The target is the Activator of Hsp90 ATPase homolog 1-like protein from Paraburkholderia, or possibly one domain of it: MEMTYASCTVGVTAGVADGNLVASVRIYWPSNEDAAMQTYEFEVPGNFLDEKEAIVFGTEWAKEWIDEHCV

The starting binder is a nanobody of 118 residues: EVQLVESGGGLVQAGGSLRLSCAASGFTFSSYEMGWYRQAPGKQRVVVASISTRGKALYPDSVKGRFTISRDNAKNTVYLQMNSLKPEDTAVYYCAKWDEWNLSDIHWGQGTQVTVSS

The site combines a helical surface with neighboring strands and a loop. The target's helical residues include aromatics (Phe57, Trp61, Trp65), acids (Glu60, Glu64, Asp67, Glu68) and His69. Its strands supply Tyr40 and Phe42, and its loop includes Pro45 through Phe48. Numbering runs sequentially along each chain, without an antibody scheme.

Every structure here, and every verdict on whether binding improves, worsens or holds, comes from computation rather than measurement. Each round modifies the baseline, the best design so far, and is compared with it. Substitutions are always in the binder.

What does tyrosine in place of Arg54 do? Predicted affinity falls. In CDR2, the arginine forms a salt bridge with the target's Glu64, hydrogen bonds to the backbone of Asp67 and rests against Glu68. The variant cannot be placed reliably on the target, so it is only an inference that a rigid ring suits this acidic patch poorly.

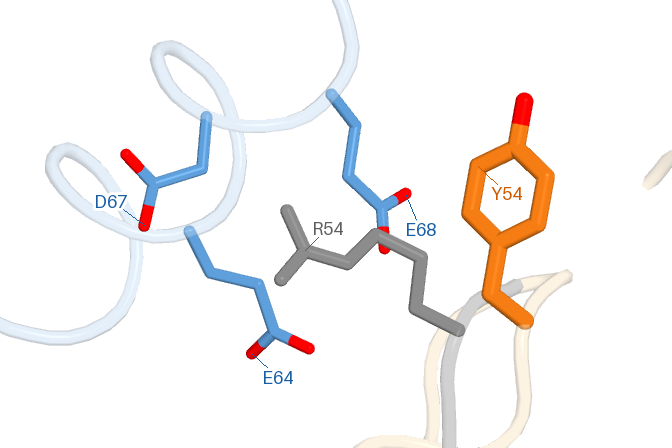
Tyrosine in place of Arg54 near Glu64, Asp67 and Glu68, with the old side chain gray, the new one orange and target residues blue. Dashes in these pictures mark polar contacts in a single prediction; a bond that most other predictions lack is treated as absent in the text.

How about tryptophan in place of Leu58, together with arginine in place of Glu100? The pair is predicted to be highly deleterious. Leu58, in CDR2, lies against the target's Phe57, Glu60 and Trp61, while Glu100, in CDR3, meets the target's Trp65 and His69. No dependable complex emerges, and this round alone cannot divide the blame.

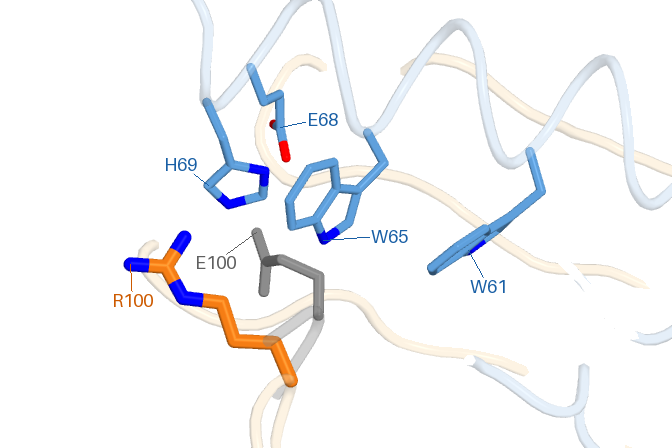
Arginine in place of Glu100, overlaid on the baseline's pose, with target Trp61, Trp65, Glu68 and His69.

What happens with phenylalanine in place of Leu58? The variant is predicted to bind far more weakly, and its position on the target is uncertain. An aromatic ring might seem a natural partner for the target's Phe57 and Trp61, but the space that leucine fills is probably too tight for one.

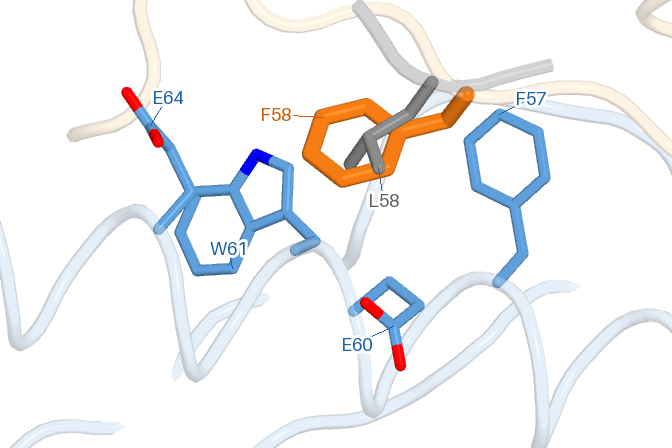
Phenylalanine in place of Leu58, with target Phe57, Glu60, Trp61 and Glu64.

And tryptophan in place of Leu58 on its own? Predicted affinity falls steeply, again without a trustworthy bound structure. Losing leucine's fit against the target helix is apparently enough to sink the earlier pair, which leaves the effect of arginine at binder position 100 unknown.

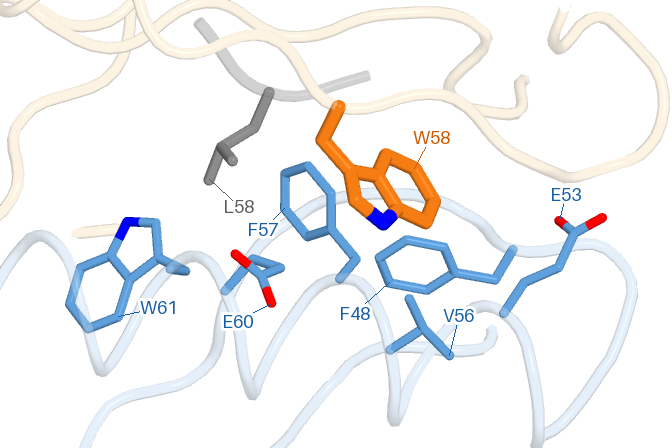
Tryptophan in place of Leu58, among target residues including Phe48, Phe57, Glu60 and Trp61.

What comes of serine in place of Glu33 and proline in place of Leu103? Together they are predicted to be beneficial, and both enter the baseline. Glu33, in CDR1, touches and hydrogen bonds to the target's Trp61, whereas serine makes no lasting contact. In CDR3, proline keeps leucine's contacts with the target's Phe42 and Trp61 and adds Pro45. Proline may stiffen the loop, and shedding an acid may suit an acidic target, but neither substitution is tested alone.

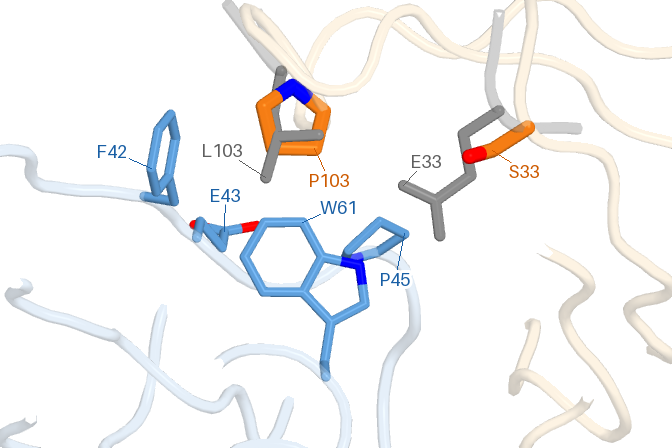
Proline in place of Leu103 and serine in place of Glu33, with target Phe42, Glu43, Pro45 and Trp61.

How does the design fare with lysine in place of both Ser50 and Arg54? It is far inferior by the score. In the baseline's CDR2, Ser50 only grazes the target's Phe57, and Arg54 pairs with the target's Glu64. The variant has no reliable placement. Since lysine preserves the charge at 54, crowding at 50 is a plausible cause, though an unproven one.

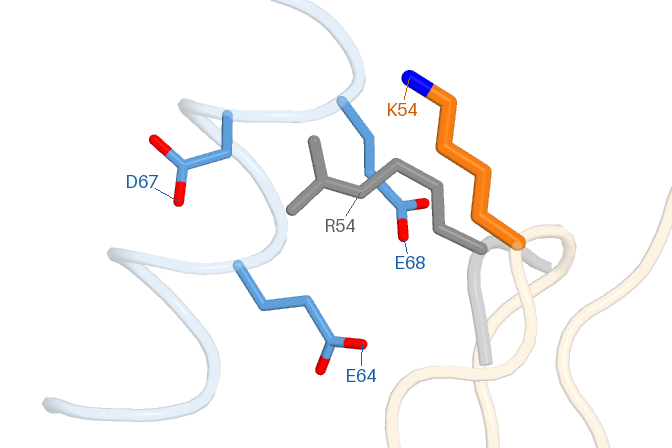
Lysine in place of Arg54, with target Glu64, Asp67 and Glu68.

What about tryptophan in place of Tyr59 with lysine in place of Glu100? The combination is predicted to be neutral, so the baseline stands. Either ring at 59, in CDR2, just brushes the target's Phe57. Lysine keeps the backbone hydrogen bond to the target's Trp65 and lies against Glu68, removing a close pairing of negative charges. That sounds favorable, but framework contacts with the target also rearrange, and no net gain appears.

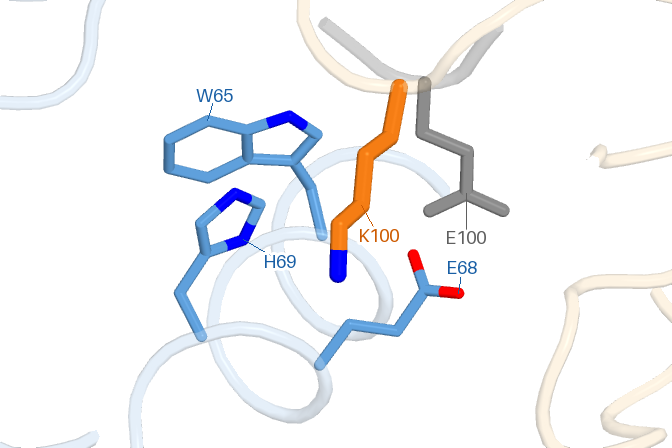
Lysine in place of Glu100, with target Trp65, Glu68 and His69.

What follows from isoleucine in place of Leu58 and valine in place of Ile106? Predicted affinity rises, and both are carried forward. Position 58 still meets the target's Phe57, Glu60 and Trp61, and position 106, in CDR3, still meets the target's Pro45. Among several shifts elsewhere, the binder's Arg45 now bonds backbone to backbone with the target's Asn47. Subtle changes of shape may let the nanobody settle better, though the contacts single out neither substitution.

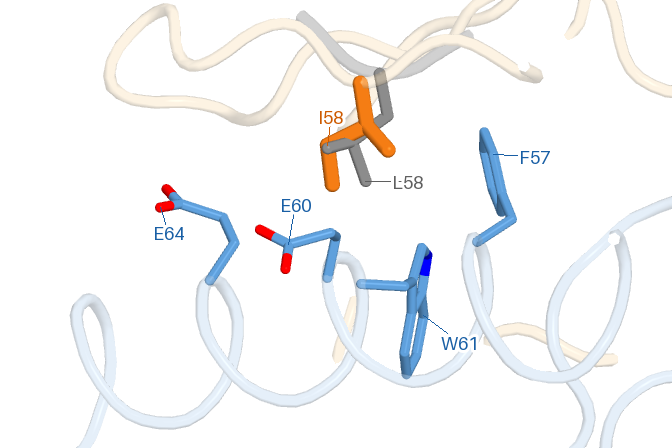
Isoleucine in place of Leu58, with target Phe57, Glu60, Trp61 and Glu64.

How does serine in place of Glu100 compare? This variant is predicted to bind more tightly and becomes the baseline. The backbone hydrogen bond to the target's Trp65 survives, the like charge beside Glu68 disappears, and simple contact with His69 becomes a hydrogen bond. Lysine also removes the acid, yet brings no gain in its paired round, so serine's small size and new bond may matter as well as charge.

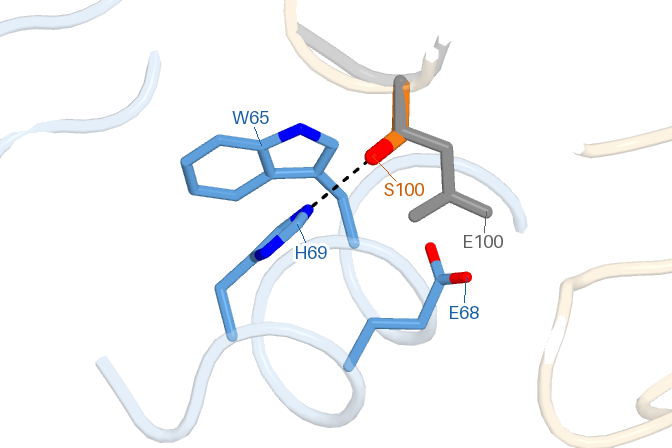
Serine in place of Glu100, with target Trp65, Glu68 and His69.

What is the effect of arginine in place of Lys56? Predicted affinity holds about level, and lysine stays. This CDR2 residue already leans on the target's Glu64, and arginine adds a salt bridge to it. Meanwhile the binder's Arg54 trades its salt bridge with the target's Asp67 for a hydrogen bond to that residue's backbone, so gain and loss may cancel.

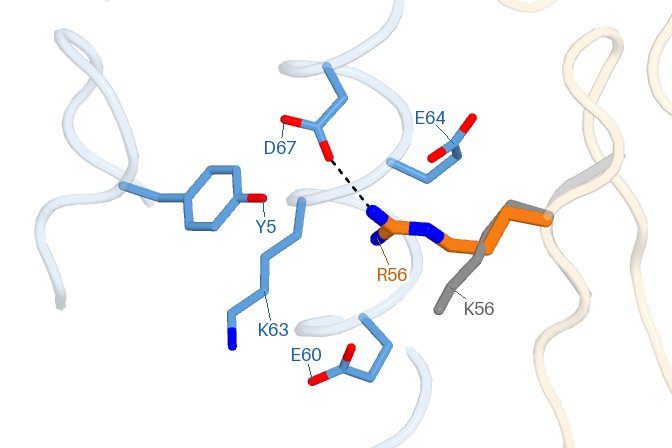
Arginine in place of Lys56, with target residues including Glu60, Lys63, Glu64 and Asp67.

Where does asparagine in place of Val106 lead? It is predicted to be very harmful. Valine sits against the target's Pro45, a nonpolar ring that the polar amide scarcely reaches. The disturbance seems to spread along CDR3: Ser100 loses its hydrogen bonds to the target's Trp65 and His69, and Pro103 loses contact with the target's Trp61. A small hydrophobic contact may therefore help position the whole loop.

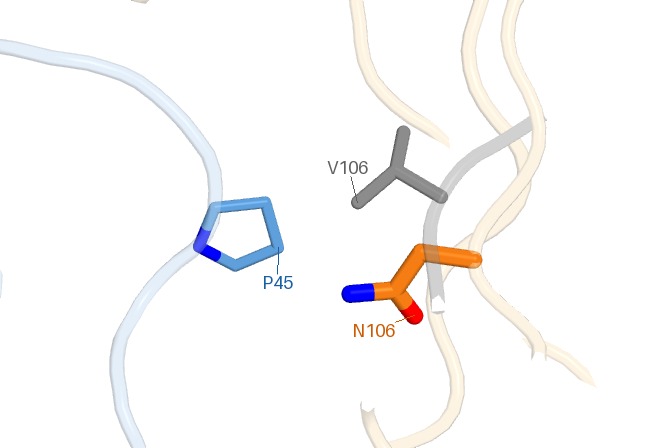
Asparagine in place of Val106, with target Pro45.

What happens with tyrosine in place of both Ser50 and Ser104? Predicted affinity falls sharply. Both serines make only glancing contact. Tyr50 presses on the target's Phe57 and Trp61 and hydrogen bonds to the latter, while Tyr104, in CDR3, lies against the target's Phe42 and Glu43 and bonds to the Glu43 backbone. These added contacts do not explain the result. The rings may shift the framework, which loses its backbone pairing between binder Arg45 and target Asn47.

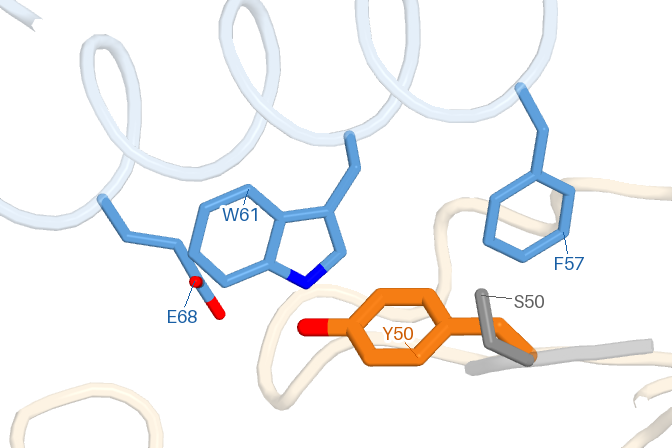
Tyrosine in place of Ser50, with target Phe57, Trp61 and Glu68.

How about serine in place of Arg54? It is predicted to be harmless but no better, and arginine remains. Salt bridges to the target's Glu64 and Asp67 give way to a hydrogen bond with Glu64. Positive charge here thus looks dispensable, perhaps because water competes for surface charges. Tyrosine's earlier cost more likely reflects its bulk or shape.

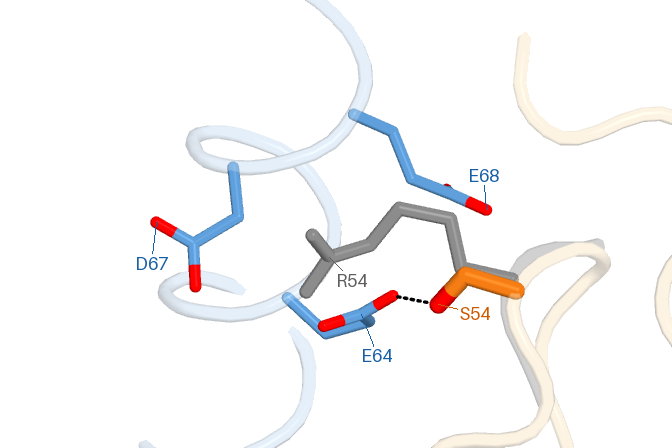
Serine in place of Arg54, with target Glu64, Asp67 and Glu68.

What does glycine in place of Ser50 do? The design is predicted to bind much more weakly. Serine only skims the target's Phe57 and Trp61, and glycine still skims Phe57, so direct contact explains little. Farther off, binder Arg45 loses its backbone pairing with target Asn47, and binder Trp101 leaves target Tyr40. Glycine's flexibility, or the gap it leaves, may unsettle the binding face.

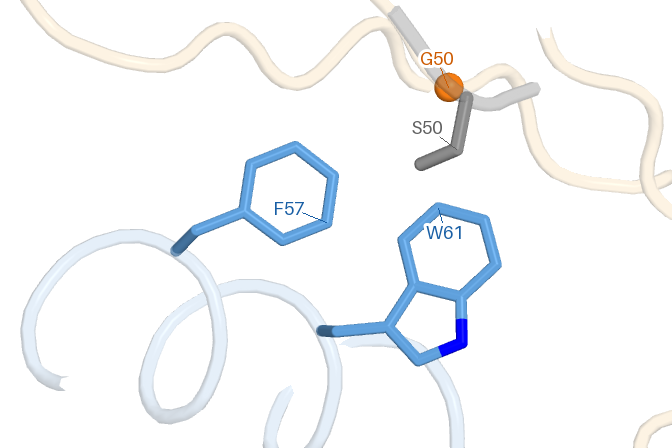
Glycine in place of Ser50, with target Phe57 and Trp61.

What results from leucine in place of Ile58 plus tyrosine in place of Trp98? The variant is about equal by the score and is not adopted. Leucine touches the same target residues as isoleucine. In CDR3, tyrosine keeps tryptophan's contact with the target's Pro45 and adds packing and a hydrogen bond with Trp61, while the binder's Tyr37 loses its bond to the Pro45 backbone. The substitutions could each be neutral or could offset one another.

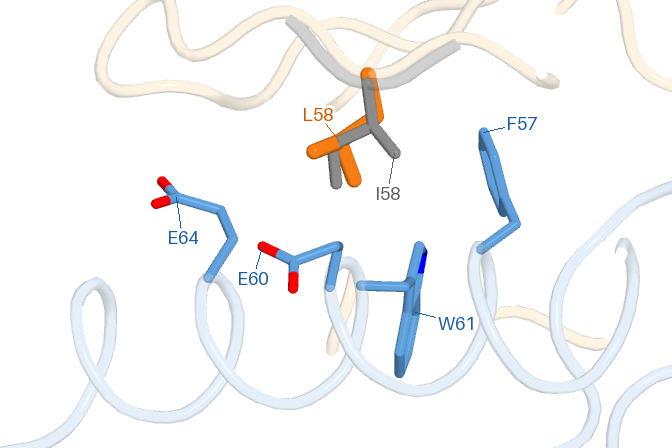
Leucine in place of Ile58, with target Phe57, Glu60, Trp61 and Glu64.

How do phenylalanine in place of Thr53 and tryptophan in place of Ile58 fare? They are predicted to be strongly deleterious, with no convincing bound arrangement. Thr53, in CDR2, hydrogen bonds to the target's Glu68 through both backbone and side chain, and phenylalanine lacks the hydroxyl. Its share of the damage is unclear, since tryptophan at 58 is already very costly alone in the starting design.

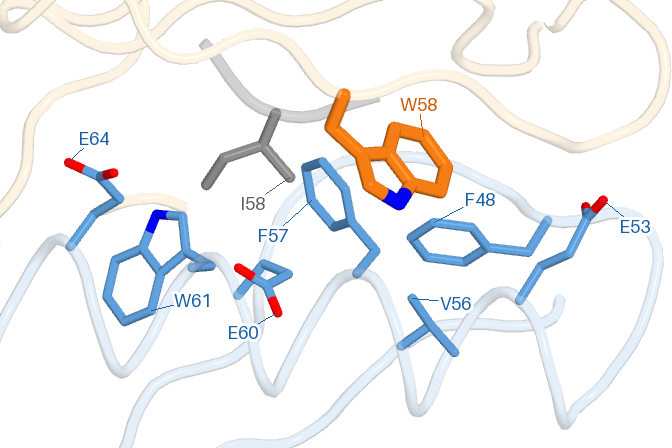
Tryptophan in place of Ile58, among target residues including Phe48, Phe57, Glu60 and Trp61.

The best design of the series carries Ser33, Ile58, Ser100, Pro103 and Val106, is far superior to the start by the score, and has a confidently predicted interface: EVQLVESGGGLVQAGGSLRLSCAASGFTFSSYSMGWYRQAPGKQRVVVASISTRGKAIYPDSVKGRFTISRDNAKNTVYLQMNSLKPEDTAVYYCAKWDSWNPSDVHWGQGTQVTVSS

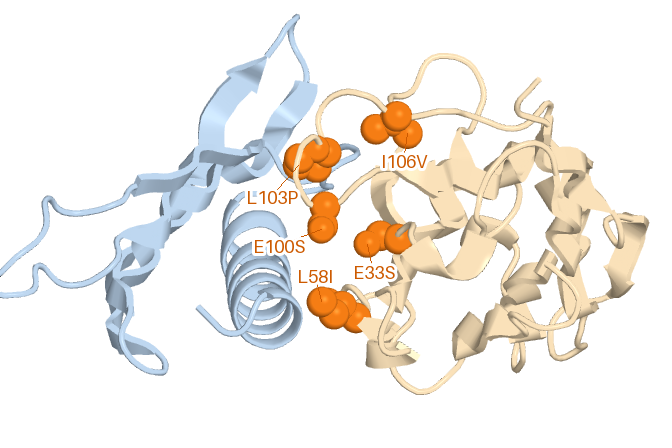
The whole final complex, with the target pale blue, the binder pale orange and side chains that differ from the start as orange spheres.

For this target, the predictions favor compact nonpolar side chains against its rings. That means isoleucine or leucine at binder position 58 against target Phe57 and Trp61, and valine or isoleucine at 106 against target Pro45. Proline at 103, favored together with serine at 33, spans target Phe42, Pro45 and Trp61. Serine is the preferred residue at 100, beside target Glu68 and His69, and also at 50.

The rest of the modelled interface includes positions never varied alone. Binder Trp101 lies against target Tyr40, Trp65 and His69, binder Ser52 and Thr53 offer hydroxyls to target Glu64 and Glu68, and framework residues 37 and 44 to 47 hold the target's loop, partly through backbone hydrogen bonds.

The predictions disfavor aromatic rings at binder position 58, tyrosine at 54, asparagine at 106 and glycine at 50. Large residues at 50 are suspect too, though they appear only in pairs. Despite the target's many acids, extra positive charge or salt bridges bring no clear predicted gain, and fit appears to count for more.